# Shaping a minibinder against an SCP2 domain-containing protein

The target is an SCP2 domain-containing protein from Gammaproteobacteria, or possibly one domain of it: MANPIIEKLQARFDTSAAQDMDDVFQFLFDDTDDYYLIVKNGNLDVKQGEHDDPSVTLSMSTDTLKGIMNGEVNGMTAFMTGKLKASGNVMLATKLTSLFPTT

The starting design is a minibinder of 84 residues: SEEAKKMEEAFEELEKLKKEVRKAGKEGDEEKIEEAMEKVRSLLFRALSIQSEDLSLLKKLNELLERARELNKEAEEYIEEINQ

Computed backbone of the complex, before any changes:
């Protein structure tokens, strides 16, 4: 069964923003299965589970992710309030808005 | 380096904002607390935009983020006390 929030992310993927990348974004959810996104040279590959060596790990609820994608929740505010946790190469988190534009 | 200098400036700015939050908190001025925290969020966005593969800068960025989270918790405590 496809995860609706992950399908929404895939639909928003901007291939031009992904040029010259070779990174793995691990998403850990507290209310659904985990997924990781392999972003390589303009391509997106979505896998369920945990990657052995992700570039960055982002932990949140699906409601938090939906709010960020819909523009209702500021991602920095979510981080500062503990609704979003980030580890690893956290500078990659700034690329998510270009890789998956909200509008 | 330019990136290291920007990171140092970010820590200095955060320290200034921390003092603003504490001063506004002692004065019971919720609006000034919120204004300072908006500047903290803007600071973090700029710091996250520093492009570097230097592990020492990644470590400093993580420290900056954690300090900002701690300041946010302190600000929320002031606001909660003001609104009692």
């Amino acid at each position: 069964m496809a995860n609706p929030i992950i399908e929404k992310l895939q639909a928003r993927f901007d291939t031009s923003a992904a040029q010259d990348m070779d990174d793995v974004f691990q998403f850990l959810f507290d209310d659904t299965d985990d997924y990781y996104l392999i972003v390589k040279n303009g391509n997106l590959d979505v896998k369920q589970g945990e990657h052995d060596d992700p570039s960055v790990t982002l932990s949140m609820s699906t409601d938090t992710l939906k709010g960020i994608m819909n523009g209702e929740v500021n991602g920095m505010t979510a981080f500062m309030t503990g609704k979003l946790k980030a580890s690893g190469n956290v500078m990659l988190a700034t690329k998510l808005t270009s890789l998956f534009p909200t509008t | 380096s330019e990136e290291a200098k920007k990171m140092e400036e970010a820590f200095e700015e955060l320290e200034k904002l921390k003092k603003e939050v504490r001063k506004a908190g002692k004065e019971g001025d919720e609006e000034k607390i919120e204004e300072a925290m908006e500047k903290v969020r803007s600071l973090l966005f700029r710091a996250l935009s520093i492009q570097s593969e230097d592990l020492s800068l990644l470590k400093k960025l993580n420290e900056l983020l954690e300090r900002a989270r701690e300041l946010n918790k302190e600000a929320e405590e002031y606001i909660e006390e003001i609104n009692q």

The site on the target is rich in methionine. One helical stretch presents M76, T77, F79 and M80, another presents V90, M91 and T94, and a short strand and loop lie between them. Helices 2 and 3 of the binder cover this mostly nonpolar surface.

All structures and binding outcomes here are computed estimates, and none has been measured. Each variant is made from, and compared with, the best design so far, called the parent.

## The helix faces around target M80 and V90

Is the interaction with the target likely to be reinforced by R41T, I50M, L61I and R69M together?

Prediction: No, it is likely undermined, and the parent stays. In the parent, binder R41 on helix 2 lies against target M76, T77 and M80, while R69 on helix 3 touches target F79 and M80 and hydrogen-bonds to the F79 backbone. Binder L61 meets target V90 and M91, and the loop residue I50 only grazes M91. Threonine has less reach than arginine, and methionine cannot donate its hydrogen bond. Either could matter, but the variant cannot be placed reliably on the target.

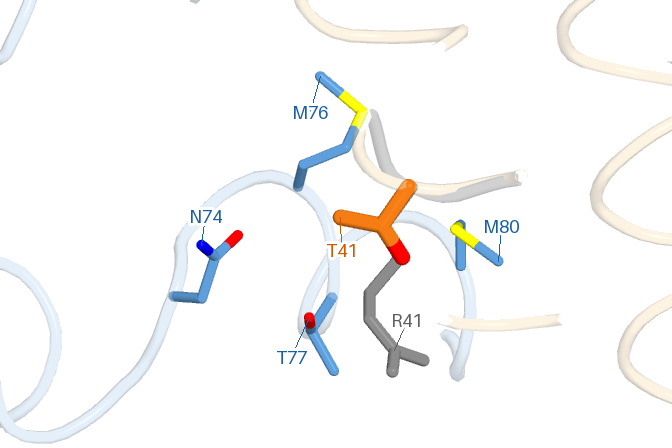
R41T beside target N74, M76, T77 and M80, with the old side chain in gray, the new one in orange and target residues in blue. The close-ups each come from a single predicted structure, whose polar contacts are dashed; the description keeps to bonds found in a majority of the models.

Statement: R41I with R69W would impair predicted recognition of the target. True?

Prediction: True, recognition would be impaired, so neither mutation is kept. The same arginines become hydrophobic residues, and the modelled complex is again uncertain. A nonpolar site does not automatically reward a greasier partner: arginine offers a long, flexible hydrocarbon stem as well as a tip that is comfortable in water.

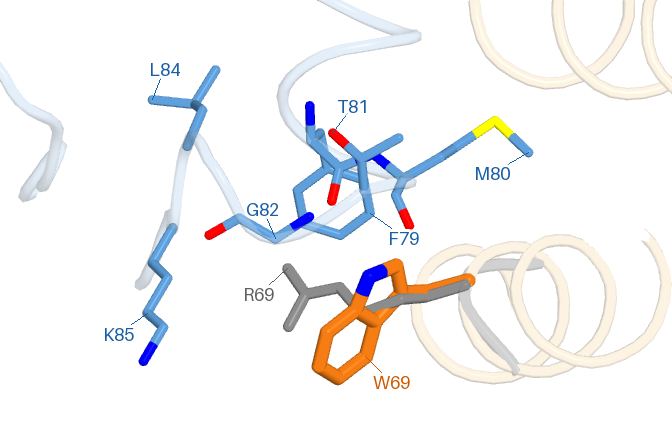
R69W overlaid on the parent's pose, near target F79, M80, T81 and L84.

Do I50L, Q51E, L61I and N72V add up to a predicted gain of affinity?

Prediction: No, they reduce computed affinity and are set aside. Binder N72, on helix 3, rests against target M80 and hydrogen-bonds to its backbone, a bond that a valine side chain cannot make. Binder I50 and Q51 have little or no contact in the parent. The lost bond is a plausible cause, but so is the branched isoleucine at 61, and there is no dependable structure to decide between them.

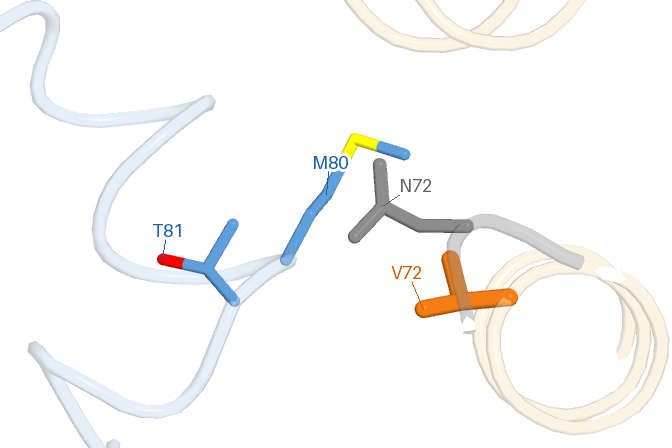
N72V beside target M80 and T81.

## Helix 3 along target N89, V90 and F79

Would L61D be expected to mature affinity?

Prediction: No, computed affinity stays about flat, and the parent keeps L61. Leucine touches target V90 and M91, whereas aspartate reaches only V90. Binder L48 also loses target T94, L58 loses M91, and R69 no longer lies against F79. The contacts do not explain why these losses, and a charge beside a nonpolar patch, are tolerated.

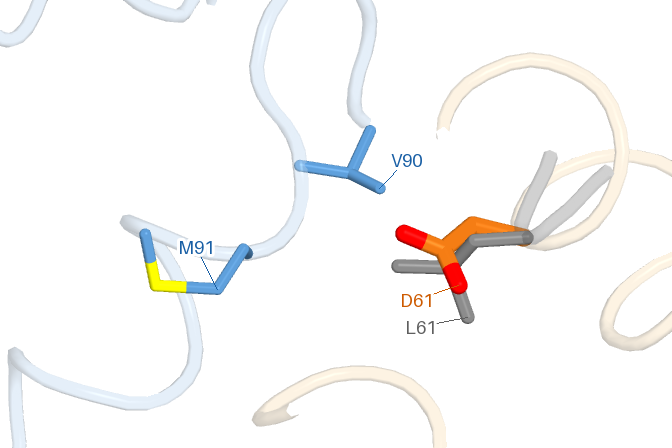
L61D beside target V90 and M91.

True or false: L57I with L58Q would cost the binder some of its predicted binding.

Prediction: False; it is expected to gain binding, and this variant becomes the parent. Binder position 57 has no lasting contact before or after. At 58, glutamine keeps leucine's contact with target N89 but gives up M91. Farther along helix 3, binder N62 gains a hydrogen bond to the backbone of target G88, R69 gains one to the backbone of target L84, and A68 meets target M80. A polar amide may suit the N89 loop and let the helix settle differently, though neither mutation is tested alone.

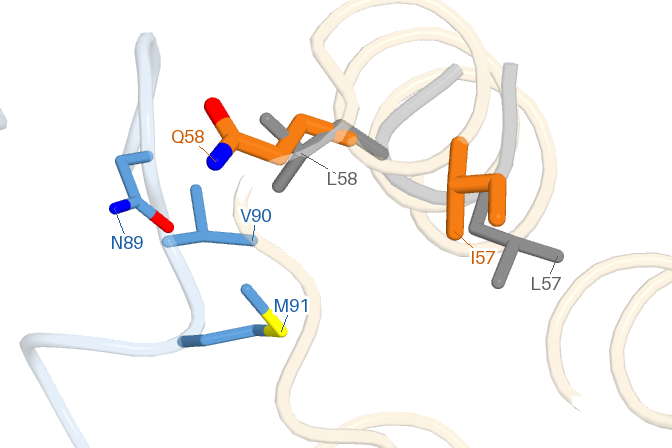
L58Q and L57I with target N89, V90 and M91.

Are L65F and A68Y likely to reinforce the modelled interaction?

Prediction: No, it is likely undermined severely, and both are dropped. Binder L65 sits against target F79 and V90, and the small A68 against target M80. The variant has no trustworthy placement. A reasonable inference is that aromatic rings here take more room than the gap between helix 3 and the target allows.

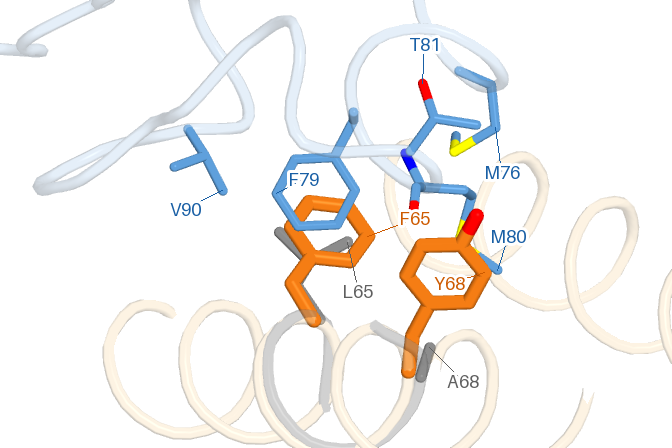
L65F and A68Y overlaid on the parent's pose, with target M76, F79, M80, T81 and V90.

## The rim near target T81, M91 and G88

Statement: A36T, F45E, S49Q and N72H together would impair predicted recognition. True?

Prediction: Not true; recognition would improve, and all four pass into the new parent. On helix 2, binder F45 only brushes target M76, whereas E45 rests against it. Q49 just reaches target T94, and position 36 stays out of contact. On helix 3, H72 gives up asparagine's hydrogen bond but touches target T81 as well as M80. Binder L48 and L65 pick up contact with target M76, while A68 eases away from M80.

Broader coverage of the rim may account for the gain, although the credit cannot be divided. The hydrogen bond at binder position 72 is evidently dispensable in this setting.

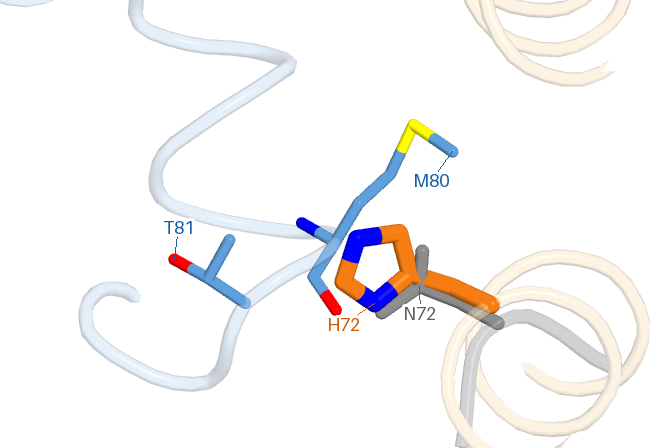
N72H beside target M80 and T81.

Is K60Q with L61M predicted to be a gain-of-affinity pair?

Prediction: Yes, computed affinity improves, and the pair is carried forward. Binder position 60 stays clear of the target, and M61 touches target V90 and M91 just as leucine does. The change is around them: binder L48, Q51 and Q58 all close in on target M91, while R69 loses its hydrogen bonds to the backbone of target F79 and L84. Flexible methionine may let its neighbours fit more snugly, though removing the charge at 60 could also contribute.

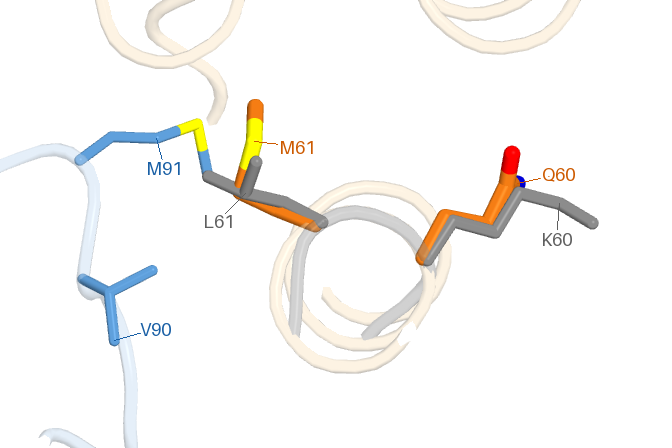
L61M and K60Q with target V90 and M91.

Would N62K be considered an affinity-maturing change in the modelled complex?

Prediction: No, it erodes predicted affinity, so N62 stays. This helix 3 asparagine hydrogen-bonds to the backbone of target G88 and leans on V90. Lysine loses the bond and merely skims target S87 and V90, and binder M61 also loses V90. The mutation stands alone, so the cost belongs to it, probably because a short amide fits the target's loop better than a long, charged chain.

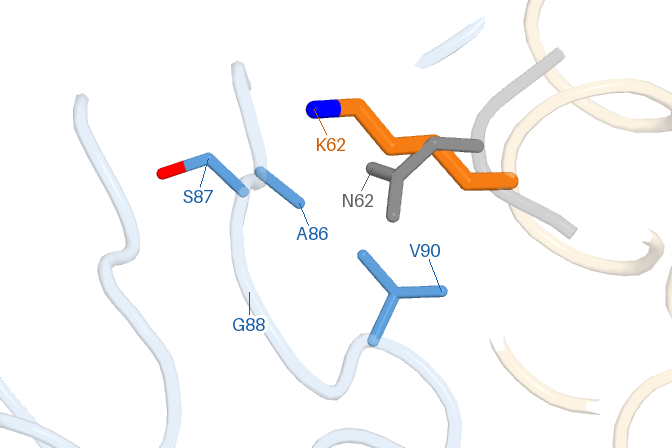
N62K with target A86, S87, G88 and V90.

## The nonpolar centre around target M76 and M80

True or false: G25A, L44R, L48F and H72R together would cost the binder some predicted binding.

Prediction: True, a large loss is expected, and the parent is unchanged. In the parent, binder L44 covers target M76 and M80, and L48, a turn along helix 2, touches target M76, V90, M91 and T94. Binder H72 meets target M80 and T81, while G25 on helix 1 makes no contact. The variant finds no convincing position on the target. Putting a charge between methionines and adding bulk next door are both plausible causes.

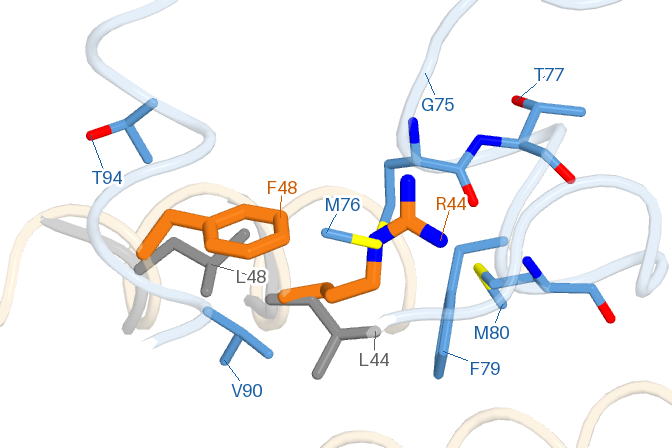
L48F and L44R overlaid on the parent's pose, with target M76, F79, M80, V90 and T94.

Is L48F alone likely to reinforce the modelled interaction?

Prediction: No, it is likely undermined, and L48 remains. Phenylalanine keeps all of leucine's partners and adds target F79, so touching more residues need not mean fitting better. The ring may crowd the site, although the contacts do not show this. The setback is smaller than in the previous variant, suggesting that one or more of its other mutations add to the damage.

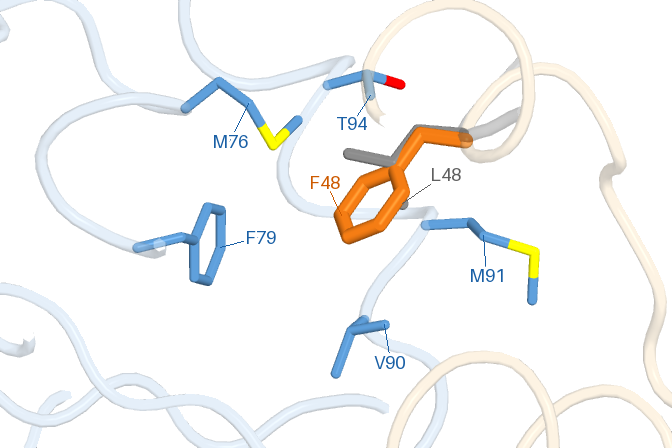
L48F among target M76, F79, V90, M91 and T94.

Statement: A68G would impair predicted recognition of the target. True?

Prediction: Not true; recognition would improve, and G68 joins the parent. Alanine and glycine both make only glancing contact with target M80, and the visible gain is over on helix 2, where binder Q49 settles against target T94. Glycine usually destabilizes a helix, and the local contacts do not explain its benefit. Removing a methyl group may allow a small shift in how the binder sits, which would also fit the poor result of the variant containing A68Y.

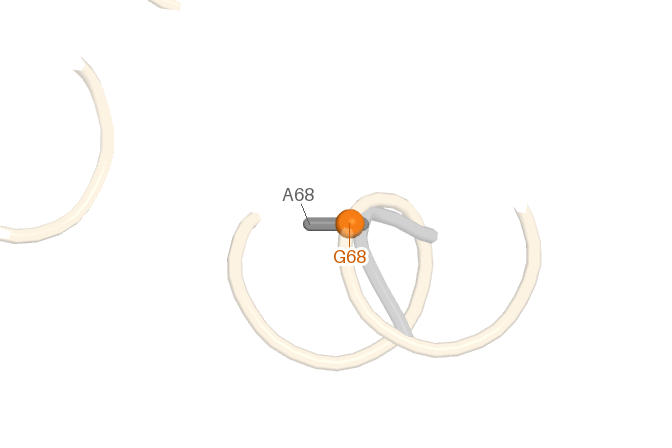
A68G on the binder, with no target residue close enough to be drawn.

Do R41L, L44Q, R69L and H72Y give a predicted gain of affinity?

Prediction: No, they reduce computed affinity sharply and are discarded. Binder L41 keeps target M76 but trades M80 for T77, and Y72 keeps target M80 but loses T81. Q44 and L69 retain their predecessors' partners. Elsewhere, binder V40 loses target M80, and M61 and N62 both lose target V90. A polar glutamine between target M76 and M80 may be a poor substitute for leucine even though it still touches them, and the shorter chains at 41 and 69 may add to the loss.

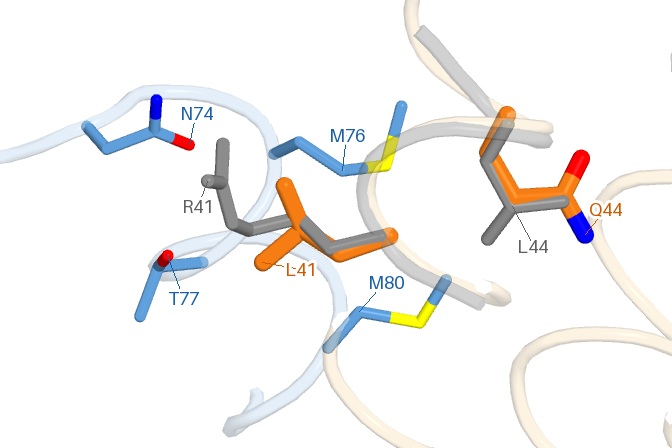
R41L and L44Q with target N74, M76, T77 and M80.

## The flank of helix 3

Would L55K with E66D be expected to mature affinity?

Prediction: No, computed affinity stays about flat, and the parent is retained. Binder position 55 has no persistent contact as leucine or lysine. Position 66 only grazes target F79 with either acidic side chain, so little changes at the interface.

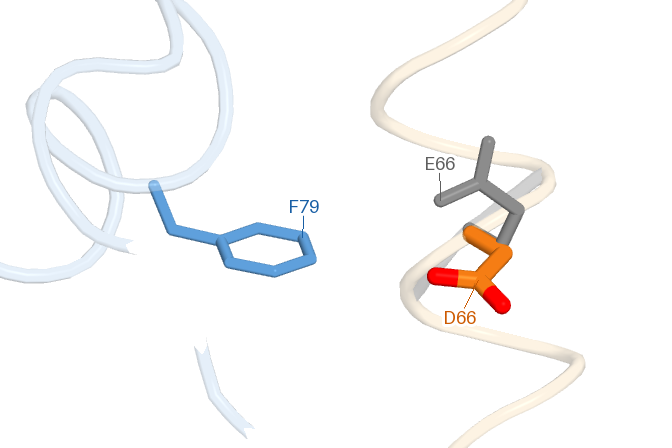
E66D, from the variant that also carries L55K, near target F79.

True or false: E66D alone would cost the binder some predicted binding.

Prediction: False; binding is expected to stay about the same, and the mutation is not adopted. Aspartate preserves the charge and the faint contact with target F79. Together with the previous variant, this suggests that L55K and E66D are each close to neutral, with no large effects cancelling out.

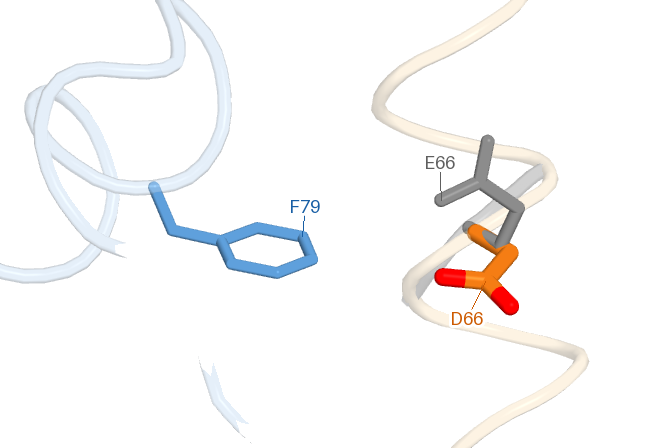
E66D near target F79.

## Where helices 2 and 3 meet the target

Are V40I, R41L, L48Y and L65Y likely to reinforce the modelled interaction?

Prediction: No, it is likely undermined by a wide margin, and none is kept. In the parent, binder V40 touches target M80 and R41 spans M76 and M80. Binder L48 now rests on target V90 and T94, and L65 on target M76, F79 and V90. The variant's binding geometry is unresolved, but tyrosines at 48 and 65 would bring both bulk and hydroxyl groups into the nonpolar centre, which may be more than it can hold.

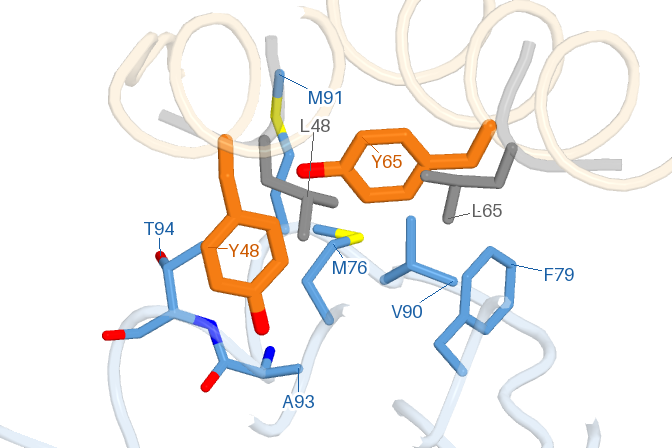
L48Y and L65Y among target M76, F79, V90, M91 and T94.

Statement: V40I, L48R, Q58V and R69D together would impair predicted recognition. True?

Prediction: True, recognition would be greatly impaired, and the parent stands. With no reliable complex, any explanation rests on the parent's contacts. L48R brings a charge toward target V90, and R69D puts a short acid where a long side chain lies along target F79 and M80. Q58V removes the amide beside target N89, and V40I adds bulk at target M80. Any of these could contribute.

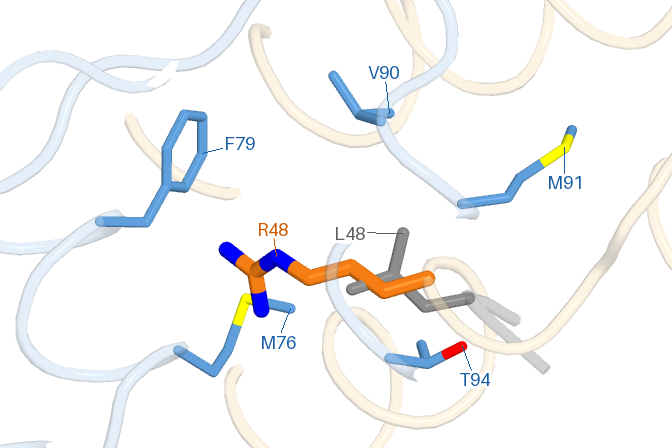
L48R overlaid on the parent's pose, with target M76, F79, V90, M91 and T94.

## The whole interface

The best design overall is the one produced by the A68G step: SEEAKKMEEAFEELEKLKKEVRKAGKEGDEEKIEETMEKVRSLLERALQIQSEDLSIQKQMNELLERGRELHKEAEEYIEEINQ

It carries A36T, F45E, S49Q, L57I, L58Q, K60Q, L61M, A68G and N72H. Its predicted binding is far better than that of the starting design, and its interface is modelled with confidence.

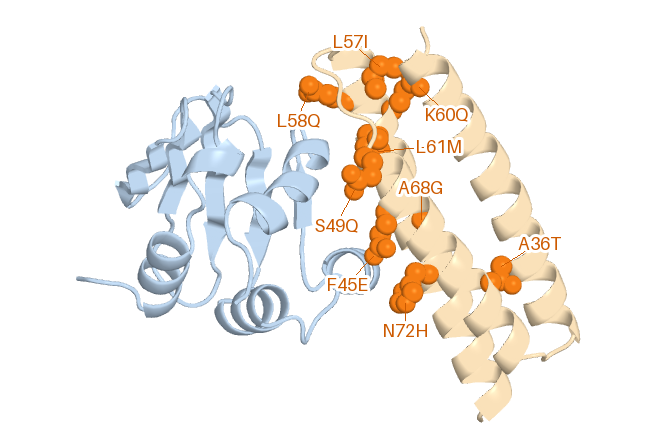
The final complex, with the target in pale blue, the binder in pale orange and side chains that differ from the start as orange spheres.

The predictions favor a centre of medium-sized aliphatic side chains. Binder V40 and L44 cover target M80, with L44 also on M76, while L48, M61 and L65 surround target V90. Long side chains border this centre: binder R41 lies over target M76 and M80, and R69 over target F79 and M80. Every variant that replaces either arginine fares worse, though always with other mutations present.

At the rim, the predictions favor polar residues that can also pack. Binder N62, bonded to the backbone of target G88, has the most direct support. In the final model, binder E45 hydrogen-bonds to target N74, and Q51 to target T94 and the M91 backbone. Binder Q49 meets target T94, Q58 meets N89 and M91, and H72 meets M80 and T81. Glycine is preferred to alanine at binder position 68, while 55 and 66 tolerate the changes tried.

The predictions argue directly against phenylalanine at binder position 48 and lysine at 62. Less directly, from combined mutations, they disfavor aromatic rings at 65 and 68, polar or charged residues at 44 and 48, and the loss of arginine at 41 and 69.